# Fitting a nanobody to a bacterial mRNA interferase

How does a binder cover an oily patch that is ringed by charges? The site on this bacterial mRNA interferase posed that problem. A tryptophan, a valine and some prolines offered nonpolar surface, but they lay among arginines, a lysine, glutamates and backbone groups, all of which are costly to take out of water unless they find a new polar partner.

Target sequence: MVDYQWGVFWANLDPARGSEQAGVRPVLVVSVEEVNKVLPVLTVLSLTSLKEGRKIYPVEVFLPASETGLPRDSIAMAYQIRSIAKSRLGEKCGAIVSASLREQIRSAVKLYLDL

Starting nanobody: QVQLVETGGGLVQPGGSLRLSCTASGFTVGDYYMRWVRQAPGKGLEWLSGIRAKSGKPTYADSVKGRFTISRDNAKNTLYLQMNSLQPDDTAVYFCAAQDDVDYSPGYVRFPKSYWGQGTQVTVSS

Predicted complex (target, then binder):
């Protein structure tokens, strides 16, 4: 697929260090598509599965499976923002199509990065 | 040998119904995240619906919610998609797909296995 932005892809985040998110997990591409077309890296937010009782903080966004095509209800974590090589990406597993969800993602990133 | 085979496609009038079937061999549908995806002429893949491995909880894209129903029969190792109120925009090749049902709250150490059928054509035309 030519378009990366707002896509969710499986990605291998190993090796990682310390408290970085590690392993194979879905990541949401947030970098702008104009730049994605020309650079060998992308900026992503890591996703985690939603567990019962999990609080969702202002620097996180709830991603319903029904709105995204993801295999599970998920949380995007703005504090796990990371540049990764395109070569780390695997199969696409979802997308953020909703304008409302995209605005929530933008707001969480702005809050986290003091923008 | 792992295989997914879709059947039940065909030509239908607007407003009509079809039921698609996807029979699996080489693995148990109940152990996988099963899903239906379509590709309209000249378009990319569109996810429509999925059913979770253990719980069997269904999910639907907004574009098909209320019109399409995903289900599975573990005894027959078959996934179904009941499609009602079909419109010309539903014309596409419909694919059945399977993926390991993984919990990615902790790290997951390797890519999930994924399997795809060859697709079945659905044409909605007056």
């Amino acid at each position: 697929m030519v378009d990366y932005q707002w896509g969710v892809f499986w990605a291998n985040l190993d090796p990682a260090r310390g408290s970085e998110q590690a392993g194979v997990r879905p990541v949401l591409v947030v970098s702008v598509e104009e730049v994605n077309k020309v650079l060998p890296v992308l900026t992503v937010l890591s996703l985690t599965s939603l567990k019962e009782g999990r609080k969702i903080y202002p620097v996180e966004v709830f991603l319903p499976a029904s709105e995204t095509g993801l295999p599970r209800d998920s949380i995007a974590m703005a504090y796990q923002i990371r540049s990764i090589a395109k070569s780390r990406l695997g199969e696409k597993c979802g997308a953020i199509v909703s304008a409302s969800l995209r605005e929530q993602i933008r707001s969480a990133v702005k809050l986290y990065l003091d923008l | 040998q792992v295989q997914l085979v879709e059947t039940g496609g065909g030509l239908v009038q607007p407003g009509g119904s079809l039921r698609l079937s996807c029979t699996a061999s080489g693995f148990t549908v109940g152990d996988y995240y099963m899903r239906w995806v379509r590709q309209a002429p000249g378009k990319g893949l569109e996810w429509l619906s999925g059913i979770r491995a253990k719980s069997g909880k269904p999910t639907y894209a907004d574009s098909v919610k209320g019109r399409f129903t995903i289900s599975r029969d573990n005894a027959k190792n078959t996934l179904y998609l009941q499609m009602n109120s079909l419109q010309p925009d539903d014309t596409a090749v419909y694919f059945c797909a399977a993926q390991d049902d993984v919990d990615y709250s902790p790290g997951y150490v390797r890519f999930p296995k994924s399997y795809w059928g060859q697709g079945t054509q659905v044409t909605v035309s007056s």

Nothing here was measured in a laboratory: the structures and all changes in binding were computed predictions. Residues are numbered sequentially along each chain, without an antibody numbering scheme.

The nanobody met the target mostly through CDR3, the third of its binding loops, with further contacts from CDR1, CDR2 and the framework. Each mutant was made from the current lead, meaning the best design up to that point, and all mutations were in the binder.

## 1. S105Y, Y108L and F111L

In CDR3, S105 hydrogen-bonded to target R25 and S49, Y108 paired its backbone with target V24, and F111 rested against target W10, A11, N12, V24 and G90.

Predicted binding was essentially unchanged, and the starting design remained the current lead. Y105 leaned on target K51 and bonded through its backbone to T48. Both leucines touched target W10 and V24, and L108 kept the backbone pairing. These contacts may have offset the shorter reach of L111 and a lost salt bridge between binder R35 and target E91.

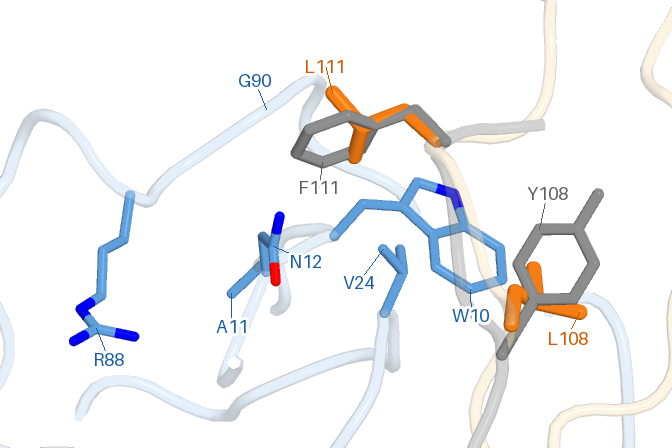
F111L and Y108L beside target W10, N12 and V24, with old side chains in gray, new ones in orange and target residues in blue. Here and below, any dashes link polar atoms that lie close in one sampled model; the discussion ignores those that don't recur across predictions.

## 2. Y33T, Y104N and P106Q

Y33 in CDR1 lay against target P71. In CDR3, Y104 sat among target W10, P26, T48, S49 and R72, while the backbone of P106 bonded to target R25.

This mutant came out behind in the prediction and was dropped. It could not be placed reliably on the target. Removing two aromatic rings plausibly cost packing, though no single mutation could be blamed.

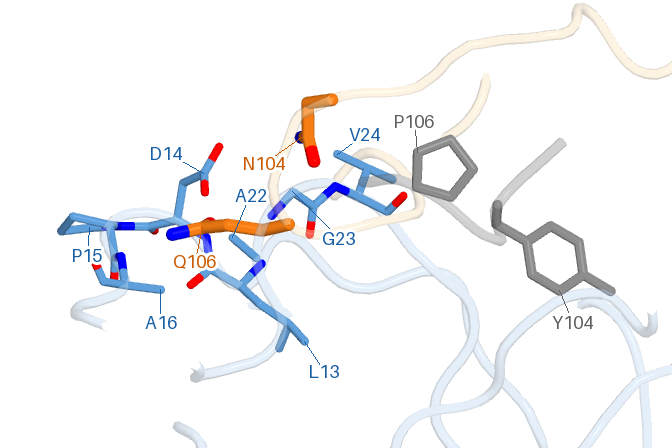
Y104N and P106Q laid onto the earlier design's pose, near target A22, G23 and V24.

## 3. V102I and R110P

V102 in CDR3 touched target W10 and made a backbone hydrogen bond to target R72. Farther along the loop, R110 only grazed target V24.

The result was a predicted loss, so the current lead stood. There was no dependable pose to inspect. Proline restricts the backbone and might have distorted the loop, but its effect was not separated from the isoleucine's.

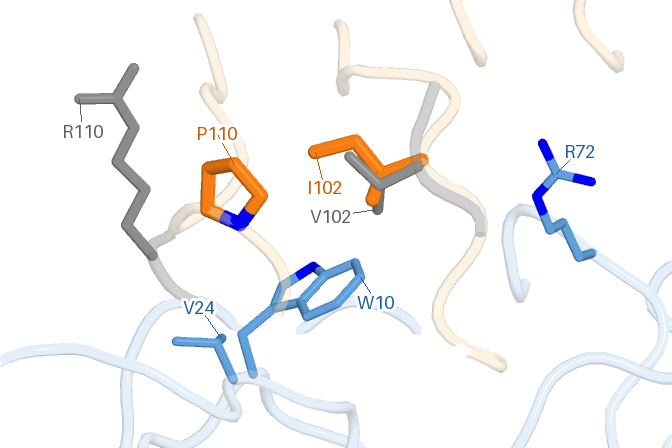
V102I and R110P with target W10, V24 and R72.

## 4. P106E

This mutation replaced the CDR3 proline whose backbone bonded to target R25.

Predicted binding was reduced, and the mutant was set aside with its position on the target uncertain. A glutamate near an arginine can look attractive, but here any attraction may have been worth less than the proline's stiffening of the loop.

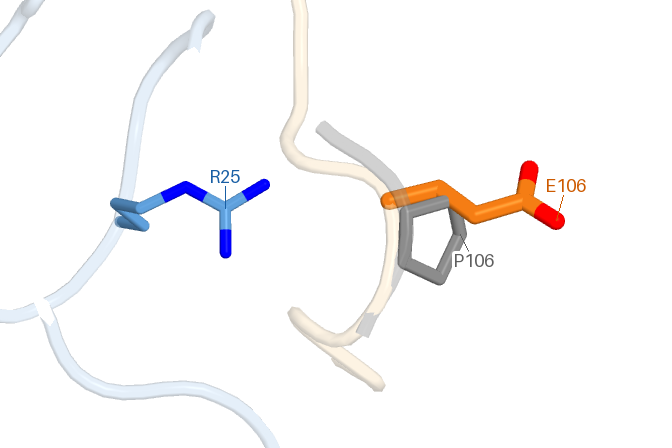
P106E beside target R25.

## 5. V102I, Y104W and P106E

Here V102, next to target W10, grew by one carbon, and P106, next to target R25, again became glutamate. Between them, tryptophan replaced Y104, which lay in the pocket around target W10, P26 and S49 and hydrogen-bonded to target S74.

The combination came out ahead in the prediction and became the current lead. W104 kept the tyrosine's packing partners and the bond to target S74, and it also packed against target R25, L70 and P71. I102 made the same contacts as valine, while E106 merely brushed target A22 and R25. Better filling of the pocket by the larger ring seemed the likeliest explanation, since P106E alone had been unfavorable, but Y104W was not tested by itself.

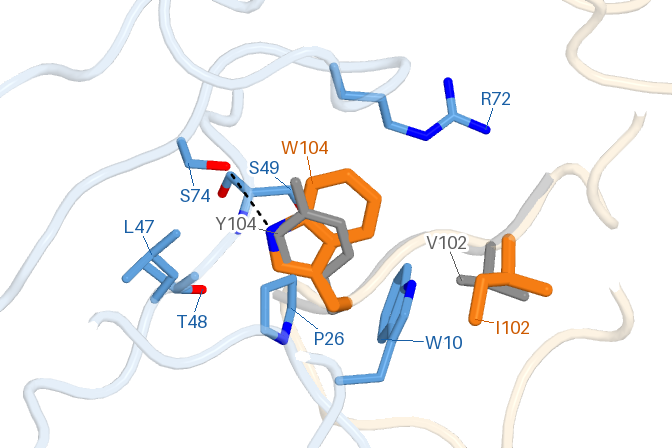
Y104W and V102I among target W10, P26, T48, S49, R72 and S74.

## 6. W104T

Threonine took the place of the CDR3 tryptophan, whose contacts ran from target W10 and P26 across to L70, P71 and R72.

A large predicted loss followed, and W104 stayed. The mutant had no trustworthy pose. This single mutation showed how much the position mattered, probably because a small side chain cannot span the pocket as an indole ring does.

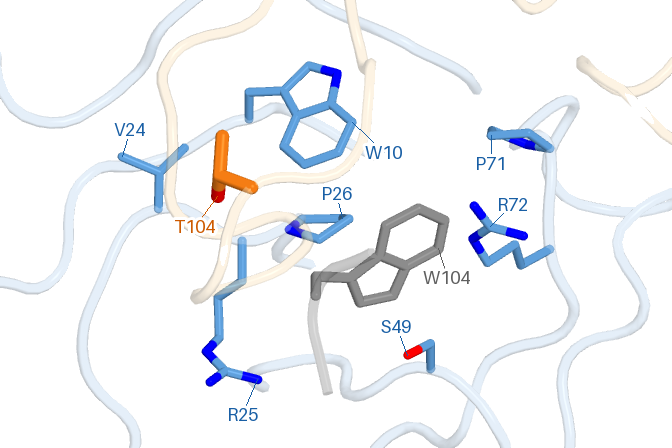
W104T laid onto the earlier design's pose, with target W10, P26, S49, P71 and R72.

## 7. S55D

S55 sat in CDR2 and had no lasting contact with the target.

Predicted binding improved, and D55 was carried forward. The aspartate made no lasting contact either. Elsewhere, binder Y33 gained packing against target G69, and binder Q99 gained a hydrogen bond to target E91. The effect may have been indirect, as the local contacts did not explain it.

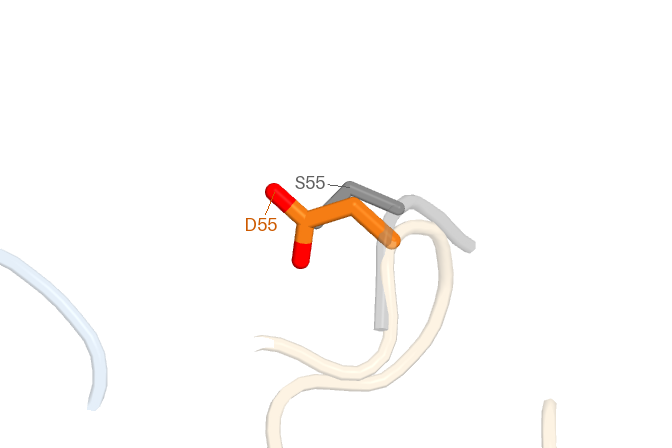
S55D, with no target residue close enough to be drawn.

## 8. P58K and V109Y

P58 in CDR2 made no consistent contact with the target, and V109 in CDR3 just skimmed target V24.

The pair gave a predicted gain, and both joined the current lead. K58 still had no regular partner, and Y109 touched target V24 only faintly. The contacts offered no reason for the gain, although a change in the loops' preferred shapes was possible.

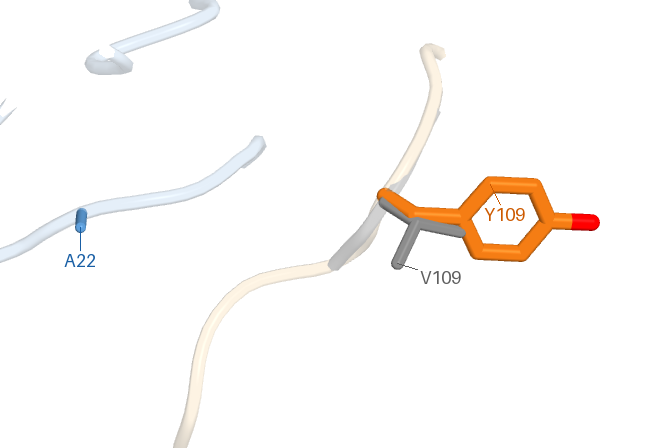
V109Y near target A22.

## 9. D101V

D101 in CDR3 formed a salt bridge with target R72.

With valine there, the design came out behind in the prediction, so the aspartate was retained. V101 packed against target W10, binder R35 gained a salt bridge to target E91, and binder R52 met target R72. However, the bridge from position 101 was gone, binder I102 lost its packing on target W10, and binder W104 lost its bond to target S74. The new contacts apparently did not repay these losses.

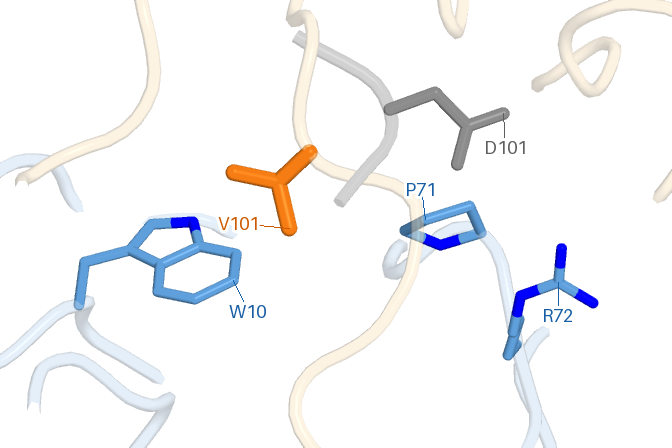
D101V with target W10, P71 and R72.

## 10. Y33H and S105V

By now Y33 in CDR1 covered target G69, L70 and P71 and hydrogen-bonded to the backbone of that glycine. S105 in CDR3 made backbone bonds to target T48 and S49 and touched K51.

Predicted binding was sharply reduced, and neither mutation was kept. H33 reached only target P71. V105 packed against target S49 and K51, but its backbone bonded to target R25 instead of the earlier partners. Either the shorter ring or a shift forced by the branched valine could have been responsible.

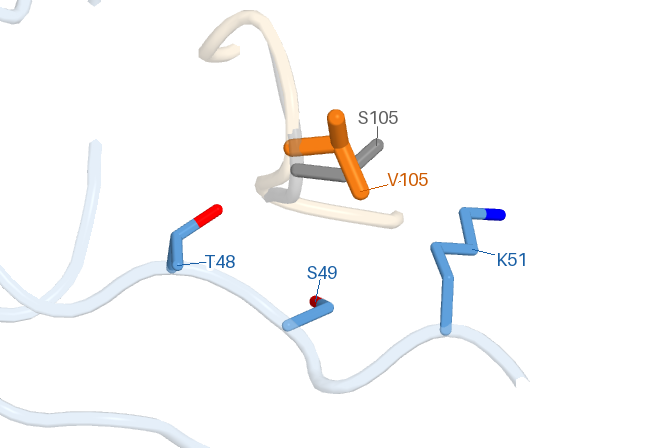
S105V beside target T48, S49 and K51.

## 11. Y108N, R110I and P112G

These mutations fell in the later part of CDR3. Y108 paired backbones with target V24, R110 lightly touched the same valine, and P112 rested on target W10.

The mutant fell far behind in the prediction and was discarded, with no reliable pose to examine. Exchanging rigid proline for flexible glycine could have loosened the loop and removed packing, but the three effects were not separated.

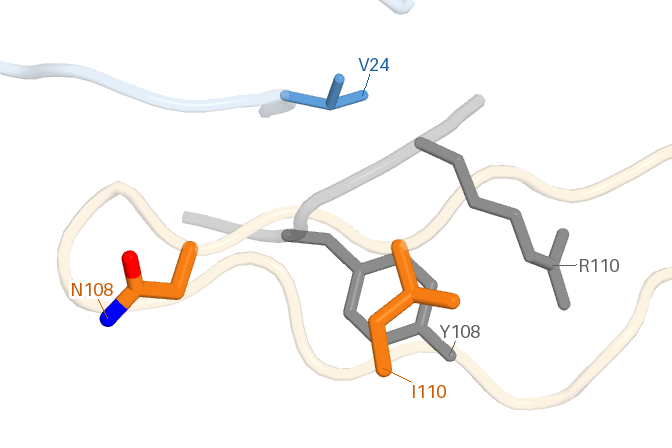
Y108N and R110I laid onto the earlier design's pose, beside target V24.

## 12. Q99E and D101E

Near the start of CDR3, Q99 lay against target W10, and D101 held its salt bridge to target R72.

The predicted loss was large, leaving the current lead in place. E99 hydrogen-bonded to target W10, and binder S105 gained a bond to target K51. E101 packed on target P71 and no longer formed the bridge, which suggested that side-chain length mattered as well as charge. E99 may also have been repelled by nearby target E91.

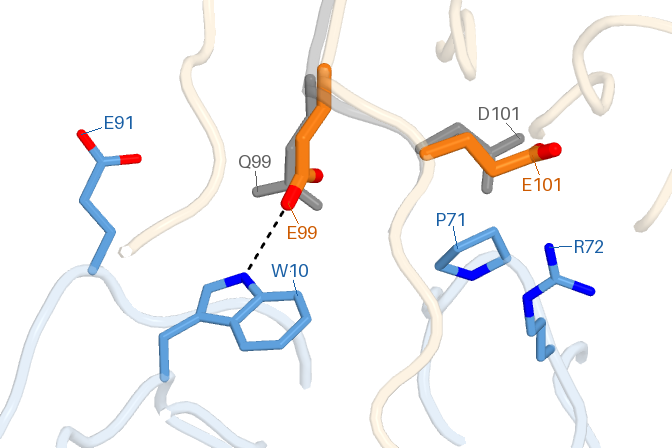
Q99E and D101E with target W10, P71, R72 and E91.

## 13. W104Y, S105D and R110P

In CDR3, W104 filled the pocket between target W10 and P71, S105 bonded to target T48 and S49, and R110 sat at the fringe of target V24.

Predicted binding was greatly reduced, and the mutant was not kept. Its placement was too uncertain to give contacts. The smaller ring, a new charge beside the pocket and a proline already seen in unfavorable mutant 3 were all possible causes.

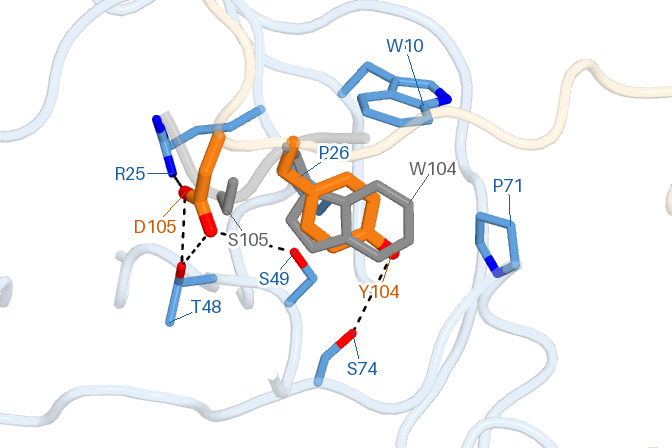
W104Y and S105D among target W10, R25, P26, T48, S49, P71 and S74.

## 14. I102V and E106D

Each mutation shortened a CDR3 side chain by one carbon. I102 touched target W10 and bonded through its backbone to R72, while E106 had only glancing contact with target A22 and R25.

This version came out behind in the prediction, and the current lead held. Both new residues kept their predecessors' partners, so the contacts left the loss unexplained. Isoleucine may simply have fitted more snugly against target W10.

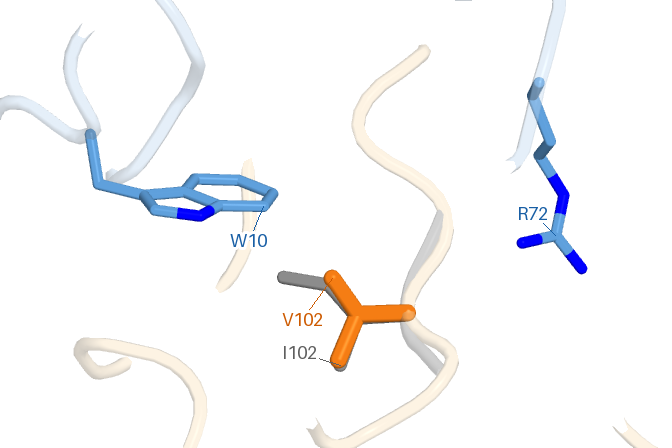
I102V beside target W10 and R72.

## 15. E106R and Y108N

The first mutation reversed the charge of E106, the CDR3 residue at the edge of target A22 and R25. The second removed the ring of Y108, whose backbone paired with target V24.

Together they produced a predicted gain and were carried forward. R106 scarcely met target R25. N108 preserved the backbone pairing with target V24, packed against it and added a side-chain hydrogen bond to its backbone. Binder W104 also gained packing on target L47 and backbone bonds to T48 and S49. The loop seemed to have settled more closely, though neither mutation could take sole credit. Y108N had also appeared in mutant 11, a reminder that a losing combination does not condemn each of its parts.

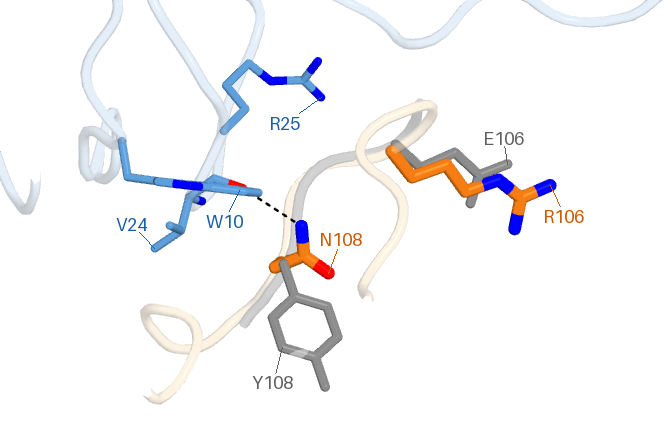
Y108N and E106R with target W10, V24 and R25.

## The final design

Mutant 15 was the best design overall and came out far ahead of the start in the prediction, with a confidently modelled interface. It carried S55D, P58K, V102I, Y104W, P106R, Y108N and V109Y.

Final sequence: QVQLVETGGGLVQPGGSLRLSCTASGFTVGDYYMRWVRQAPGKGLEWLSGIRAKDGKKTYADSVKGRFTISRDNAKNTLYLQMNSLQPDDTAVYFCAAQDDIDWSRGNYRFPKSYWGQGTQVTVSS

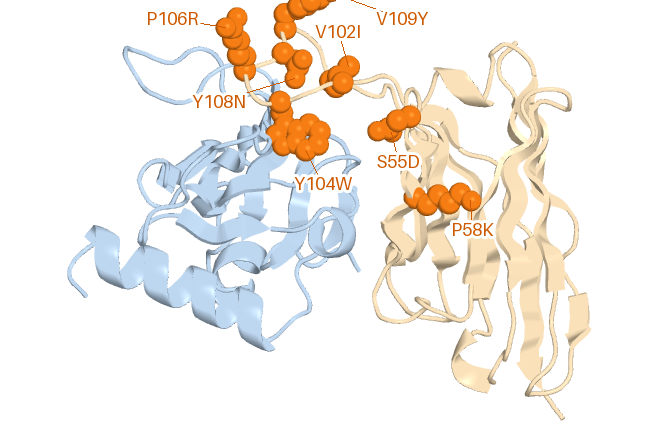
The whole final complex, with the target in pale blue, the binder in pale orange and side chains that differ from the start as orange spheres.

## What this target wants from a binder

The predictions favored a large aromatic residue at binder position 104, where tryptophan spanned the pocket lined by target W10, P26, L47 to S49 and L70 to R72. Binder I102, F111 and P112 added nonpolar cover around target W10, although leucine at 111 was tolerated in one combination. In CDR1, the favored designs kept tyrosine at 33, lying along target G69 to P71.

Around that core, the predictions favored polar side chains of suitable reach. Aspartate at binder 101 paired with target R72, serine at 105 sat against target T48 and S49, and asparagine at 108, introduced with arginine at 106, bonded to the backbone of target V24. Neutral glutamine at binder 99 bonded to target W10 and E91. Binder D103 bridged to target K51 and R72, and binder R35 to target E91, but neither binder position was varied. Binder D55 and the K58 and Y109 pair brought predicted gains with little or no direct contact.

The clearest things to avoid, according to the predictions, were a small residue at binder 104 and a nonpolar replacement for D101. Glutamate at 106 was also unfavorable on its own. Evidence from combined mutations argued more tentatively against smaller residues at 33, glutamates at 99 and 101, valine or aspartate at 105, proline at 110 and glycine at 112.